The binder covers a mostly helical patch on a bacterial DUF4911 domain-containing protein, where exposed aromatic and aliphatic side chains lie among charged ones, with a short stretch of strand to one side.

Target: METTKKYFHVDHRDISYIKFIIEAYEGLAVMTTVDRGRGVVEMNIAPGCENEVDLILQDLKKDLLIEPVNQF

Starting nanobody: QVQLVETGGGLVQAGGSLRLSCAASGNTFEIDDYGWFRQAPGKQRELVAAILEDGSERYADSVKGRFTISRDNTKGSVYLQMNSLKPEDTAVYYCAAQEIDESDSSRFYWGRGTQVTVSS

In silico complex, binder last:
């Protein structure tokens, strides 16, 4: 079963915080920085965890810039 | 290897204050971020506050203006000052640390937790 890859544009100052939150829940997802200066990150989501990760991201978007990116 | 030990929990009346301490030991120089999480009975563990490597502080909406996270790099300690406590703040509070290497791989360390009980 392959992981789901999603890409996001975030404020570069928020990268560590978002990674901290997402990866605090072992086995859900791994966030990797693609371009730190531009704030582009890759989210590798474990199979079957897409909805839970989406709920976490929806909550974070209330206060943070998190926008899907089509390139990559 | 990093060990985290929380202290300072206890029973307090609503409106009161507590200060939680997290002592980090081991290879703590590699730690990037520290945070406090909490888990109330029947609820999922949630972020309370984080202090990042650049010194910036982040807070859950439910605690903004009431809680303050801080860090003493010389002692390797992280603190959570909790003011204006409410019964809803009752939970086990966990200290967490994240180490991120150059390849963006991370490792988490967790303390055993300390109980905070806020009576009405």
């Amino acid at each position: 079963m392959e992981t789901t890859k999603k890409y996001f544009h975030v404020d570069h100052r928020d990268i560590s915080y978002i990674k901290f939150i997402i990866e605090a829940y072992e086995g859900l997802a791994v966030m990797t920085t693609v371009d730190r200066g531009r704030g582009v990150v890759e989210m590798n989501i474990a199979p079957g965890c897409e909805n839970e990760v989406d709920l976490i991201l929806q909550d974070l978007k209330k206060d943070l810039l998190i926008e899907p990116v089509n390139q990559f | 290897q990093v060990q985290l030990v929380e202290t300072g929990g206890g029973l307090v009346q609503a409106g009161g204050s507590l200060r939680l301490s997290c002592a980090a030991s081991g290879n703590t120089f590699e730690i990037d971020d520290y945070g406090w999480f909490r888990q109330a009975p029947g609820k999922q563990r949630e972020l309370v506050a984080a202090i990042l490597e650049d010194g910036s502080e982040r807070y859950a909406d439910s605690v903004k203006g009431r809680f303050t996270i801080s860090r003493d790099n010389t002692k390797g300690s992280v603190y959570l000052q909790m003011n204006s406590l409410k019964p809803e703040d009752t939970a086990v509070y966990y200290c967490a640390a994240q180490e991120i290497d150059e390849s963006d791989s991370s490792r988490f360390y967790w303390g055993r937790g300390t109980q905070v009980t806020v009576s009405s």

Numbering runs sequentially along each chain, not by an antibody scheme. The binder's framework residues F37, L47 and W110, with A50 in CDR2 and F108 in CDR3, together cover target Y17, F20, I21 and A24. Around them, CDR2 reaches target R13 and D14, while CDR3 meets target K19, E23, T32 and T33.

The structures and binding effects described here are plausible, but all are predictions rather than measurements. Each mutant is built on the current lead, the best design so far, beginning with the starting nanobody.

## Mutant 1

If we introduce G35V + R58F + A97W, should we expect the binder to improve? No, expect a steep decline. Binder G35 and A97 only graze target F20, while binder R58 hydrogen-bonds to the target's R13 backbone, forms a salt bridge with its D14 and lies against its Y17. The mutant has no reliable bound pose. Crowding near F20 and the loss of arginine's polar contacts are both possible causes.

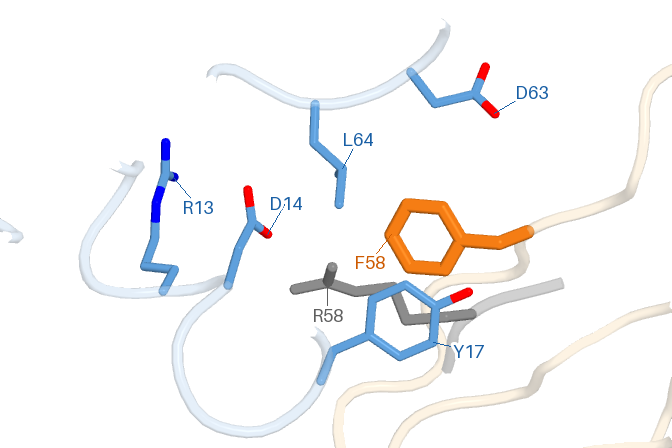
R58F is shown with target R13, D14 and Y17, the old side chain in gray, the new one in orange and target residues in blue. In every panel, a dashed line is a polar contact in that particular model; the text counts only contacts that most of the models share.

## Mutant 2

With G35Q, is binding to the target tightened or loosened? Greatly loosened, by the look of the prediction. Glycine at this CDR1 position just brushes target F20, and with glutamine the binder cannot be placed with confidence. The absence of a side chain may be what leaves room for the target's ring.

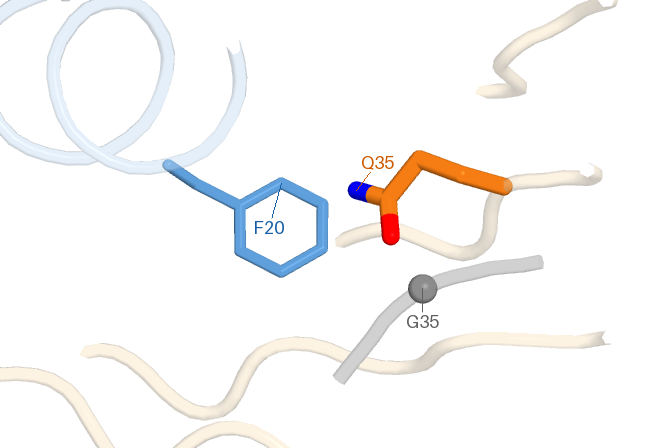
G35Q is shown beside target F20.

## Mutant 3

Does G35L make the binder bind the target better? No, it is predicted to bind far worse. Leucine is a better chemical match for target F20 than glutamine, yet glycine's light touch again gives way to an uncertain pose. When both polar and hydrophobic replacements fail, size is the likelier problem.

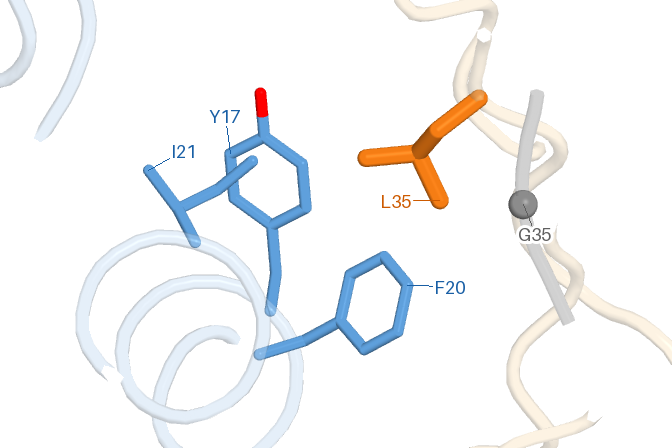
G35L is shown with target Y17, F20 and I21.

## Mutant 4

Is A97I a gain, a loss or a wash? A predicted loss. Binder A97, at the base of CDR3, scarcely reaches target F20, and the isoleucine version has no dependable pose to inspect. Space may be limited here too, though the penalty is smaller than at binder position 35.

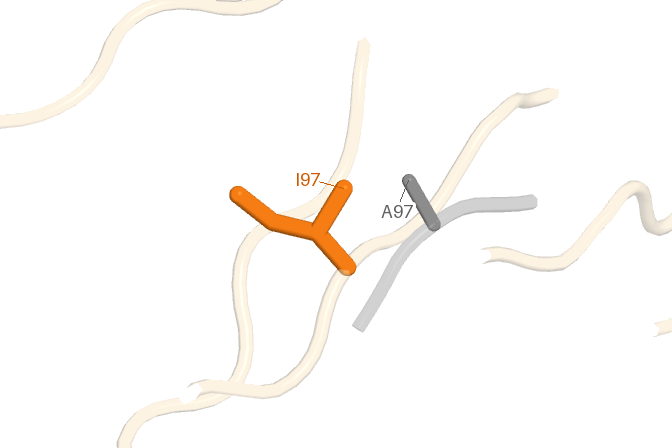
A97I is shown with no target residue near enough to draw.

## Mutant 5

Should we expect A50F + I100Q + F108Y to improve the binder? No, expect a large decline. In the current lead, A50 rests against target Y17 and F20, I100 against target K19, and F108 against target F20, E23 and A24. No convincing complex emerges for the mutant. A ring replacing alanine could crowd the target's aromatics, and the other mutations add polarity to packing surfaces, but their effects cannot be separated.

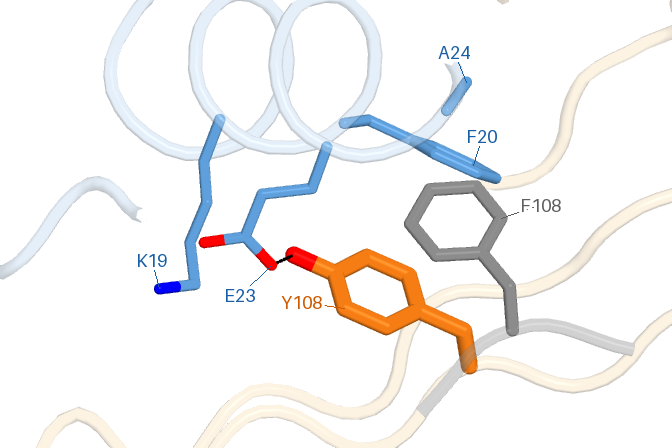
F108Y is shown with target K19, F20, E23 and A24.

## Mutant 6

Does D104W tighten or loosen binding? It loosens it, according to the prediction. Binder D104 in CDR3 hydrogen-bonds through its backbone to target K19, touches target T32, and hydrogen-bonds to both the backbone and side chain of target T33. Tryptophan instead leans on target T33 and R36. The new packing apparently does not repay the lost hydrogen bonds.

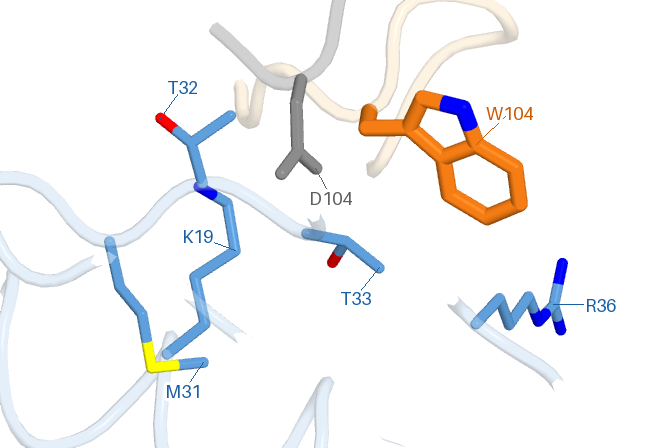
D104W is shown with target K19, T32, T33 and R36.

## Mutant 7

Does R58S give better binding? No, predicted binding falls sharply. Binder R58 in CDR2 engages target R13, D14 and Y17 at once, whereas the serine mutant finds no trustworthy pose. Serine can form hydrogen bonds, but is probably too short to reach D14 or cover the Y17 ring.

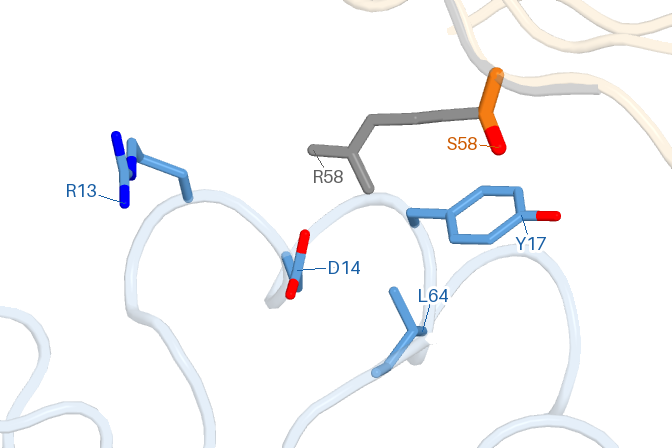
R58S is overlaid on the earlier design's pose, with target R13, D14, Y17 and L64.

## Mutant 8

What about Y34M: gain, loss or wash? A predicted gain, and this mutant becomes the current lead. Tyrosine and methionine at this CDR1 position both make only glancing contact with target F20, so the contacts do not explain the result. A more flexible side chain might help neighboring binder residues settle, but that is conjecture.

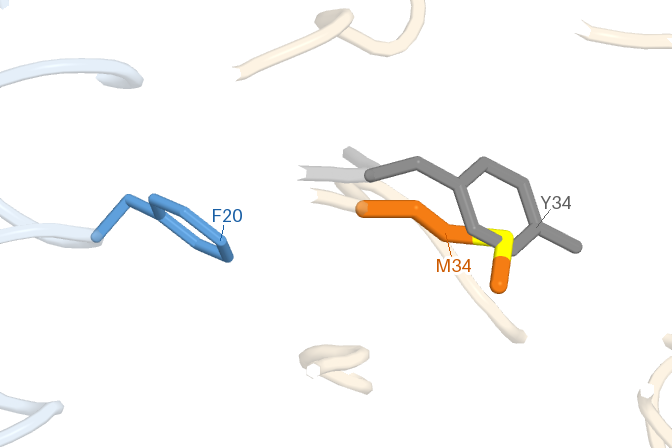
Y34M is shown beside target F20.

## Mutant 9

If we add L52Q, should the binder improve? No, expect no meaningful change. Binder L52 in CDR2 lies against target Y17, while glutamine hydrogen-bonds to target S16 instead. The exchange of packing for a polar contact seems roughly even, and the current lead keeps its leucine.

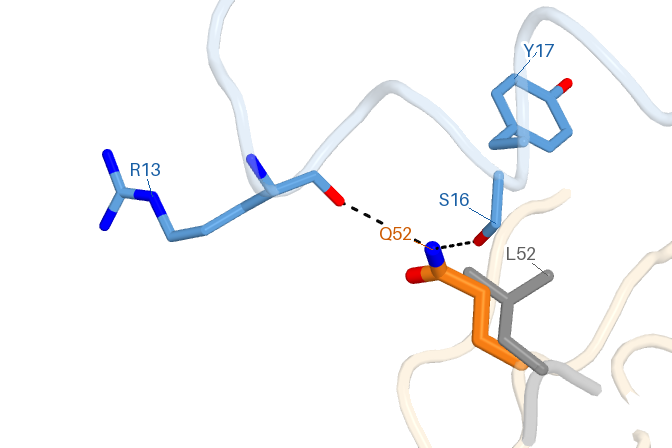
L52Q is shown with target R13, S16 and Y17.

## Mutant 10

With S106T, is binding tightened or loosened? Much loosened, as modelled. Binder S106 in CDR3 hydrogen-bonds to target E23, and with threonine the binding pose becomes uncertain. The hydroxyl is retained, so the added methyl group may crowd its surroundings or turn that hydroxyl away. Even a conservative mutation can be costly.

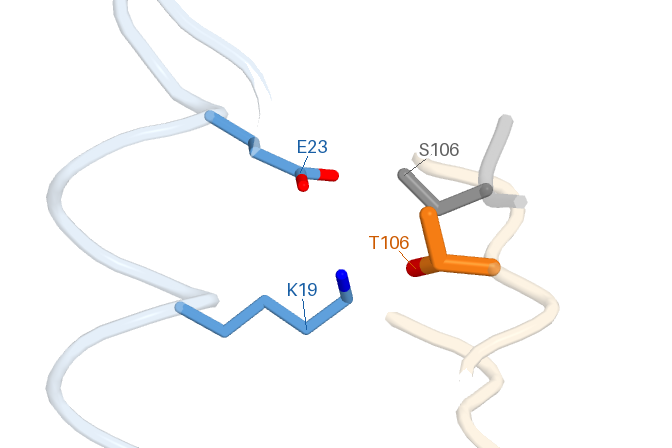
S106T is shown with target K19 and E23.

## Mutant 11

Does D33N make the binder hold the target better? Yes, predicted binding goes up, and D33N joins Y34M in the current lead. Binder D33 in CDR1 hydrogen-bonds to target S16 and sits against target F20. Asparagine keeps only the F20 contact, and a hydrogen bond from binder Q98 to target E23 also disappears. Removing a charge beside a hydrophobic ring may outweigh both losses, since a neutral amide is easier to withdraw from water than a carboxylate.

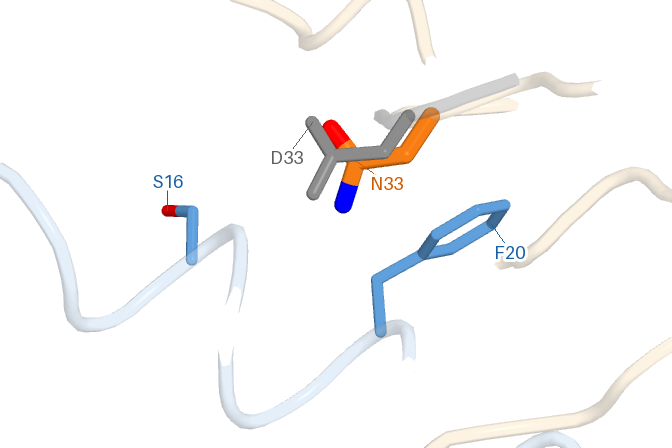
D33N is shown with target S16 and F20.

## Mutant 12

Is F29S + L52M + R58Y a gain, a loss or a wash? A computed gain, and all three mutations enter the current lead. Binder position 29 in CDR1 has no lasting target contact before or after. Methionine at 52 keeps leucine's contacts in the previous lead, target S16 and Y17, and extends to target F20. Tyrosine at 58 still covers target Y17 and replaces the salt bridge to target D14 with a hydrogen bond, giving up the bond to target R13.

Elsewhere, binder K64 gains a salt bridge with target D63, and binder D104 loses its packing against target T32. Fuller coverage of the target's aromatics is a plausible explanation, but no single mutation can take the credit.

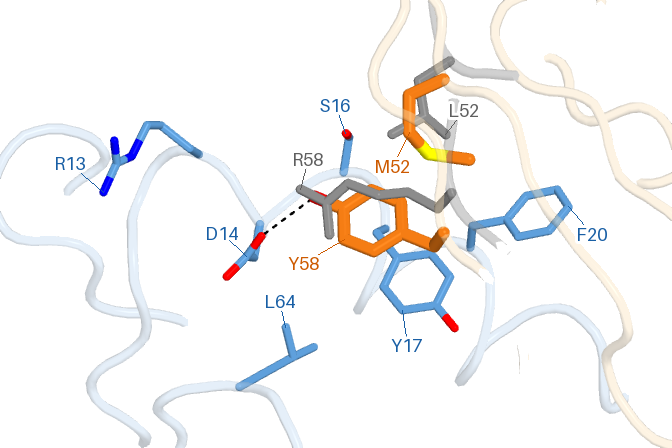
R58Y and L52M are shown with target R13, D14, S16, Y17 and F20.

## Mutant 13

If we introduce E30A + D32N + S105L, should we expect an improvement? No, expect much the same binding. Binder positions 30 and 32 in CDR1 and 105 in CDR3 make no persistent contact with the target in either form. That probably explains why removing two charges and adding a hydrophobic side chain matters so little. The current lead stays.

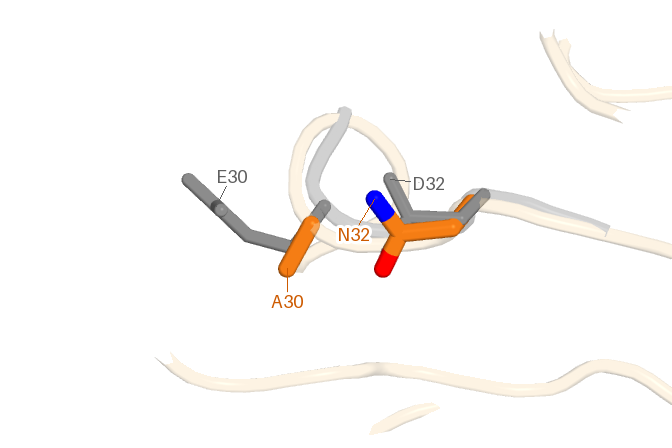
E30A and D32N are shown with no target residue close enough to include.

## Mutant 14

Does N33Y + Y58G + D104E tighten or loosen binding? It loosens it severely in the prediction. Binder N33 rests on target F20, and binder Y58 engages target D14 and Y17. Binder D104 holds target K19 by a backbone hydrogen bond and a salt bridge, and also bonds to the backbone of target T33. The mutant cannot be positioned reliably. Added bulk at 33, a missing ring at 58 and a longer acid at 104 could each contribute.

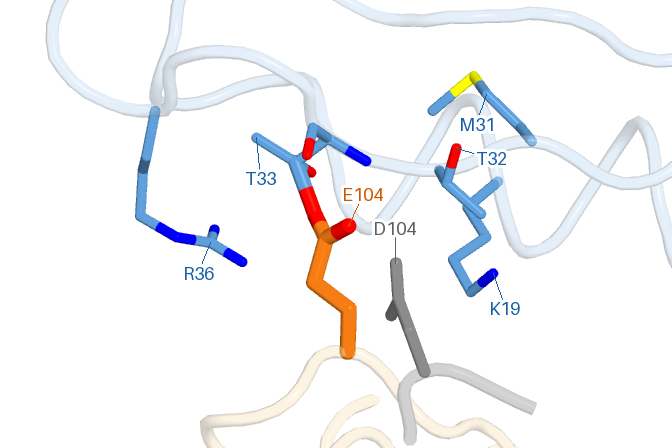
D104E is shown with target K19, T32, T33 and R36.

## Mutant 15

Does Y58P + I100L + S106R make binding better? No, it is expected to be far worse. The current lead uses these three positions to contact target D14 and Y17, K19, and E23 respectively, and the mutant has no credible pose. Proline lacks tyrosine's reach and may distort the backbone, while leucine reshapes the surface facing K19. Arginine complements E23 in charge but may not fit where serine does. The blame cannot be apportioned.

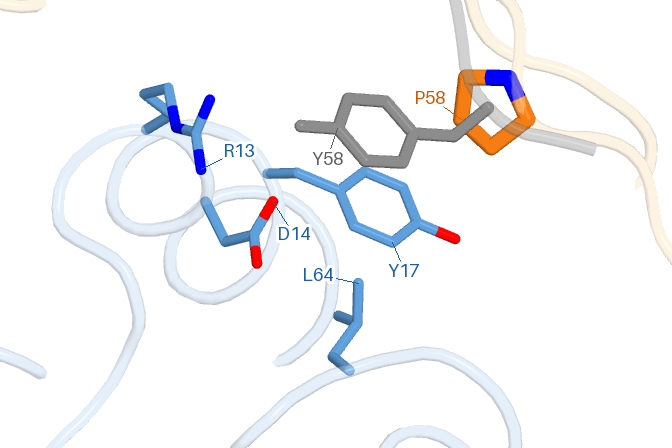
Y58P is shown with target R13, D14, Y17 and L64.

## Mutant 16

Is D32N alone a gain, a loss or a wash? A predicted wash, so it is not kept. Neither side chain at binder position 32 touches the target consistently. The same substitution helps next door at 33, which suggests that the location of a charge matters more here than the binder's net charge.

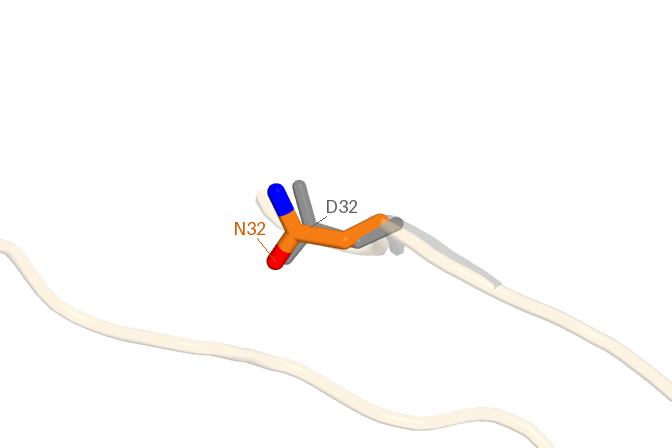
D32N is shown with no target residue within drawing range.

## Mutant 17

Should we expect S105L alone to improve the binder? No, expect no real change, and the current lead keeps serine. Although binder position 105 lies between two residues that bond to the target, neither serine nor leucine makes a stable contact there. The extra hydrophobic surface presumably finds no partner.

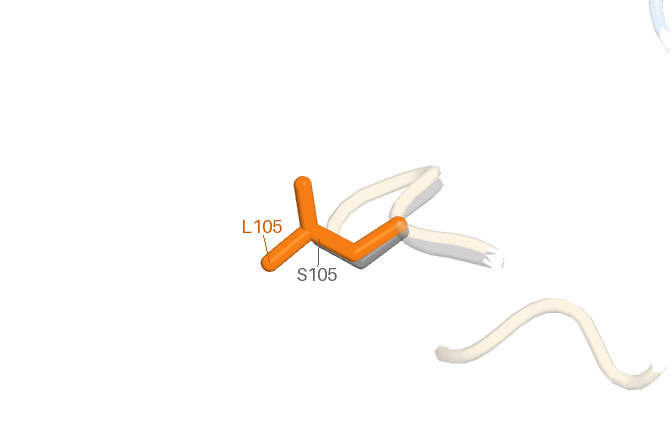
S105L is shown with no target residue near enough to draw.

## What the target asks of a binder

The best design overall is mutant 12, which carries F29S + D33N + Y34M + L52M + R58Y. It is predicted to bind far better than the starting nanobody, and its interface is modelled with confidence.

Final design: QVQLVETGGGLVQAGGSLRLSCAASGNTSEIDNMGWFRQAPGKQRELVAAIMEDGSEYYADSVKGRFTISRDNTKGSVYLQMNSLKPEDTAVYYCAAQEIDESDSSRFYWGRGTQVTVSS

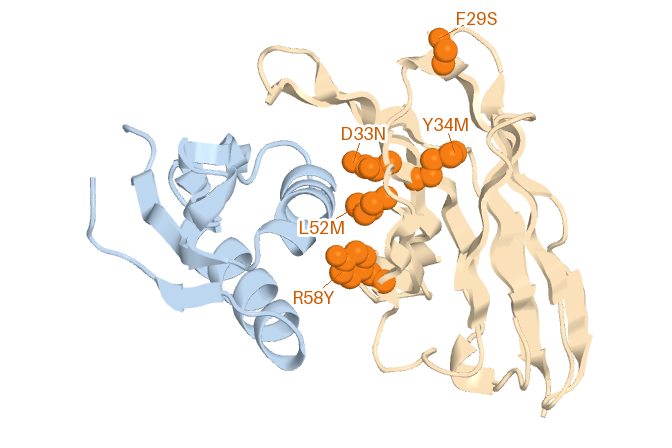
The whole final complex is shown with the target in pale blue, the binder in pale orange and the side chains that differ from the start as orange spheres.

The predictions favor a close, largely hydrophobic cover over target Y17, F20, I21 and A24, supplied by binder F37, L47, A50, M52, F108 and W110. Near target F20, they prefer neutral asparagine to aspartate at binder position 33, methionine to tyrosine at 34, and the small glycine and alanine at 35 and 97.

Around this center, they favor polar groups with suitable reach. Binder position 58 does well with arginine or tyrosine, each able to lie against target Y17 while bonding to target D14. Aspartate at binder position 104 suits target K19 and the backbone of target T33, and serine at 106 suits target E23.

The changes to avoid, on these predictions, are added bulk at binder positions 35 and 97, a short side chain at 58, a large aromatic at 104 and branching at 106. The mutations tried at 30, 32 and 105, which make no steady contact with the target, are tolerated but offer no expected gain.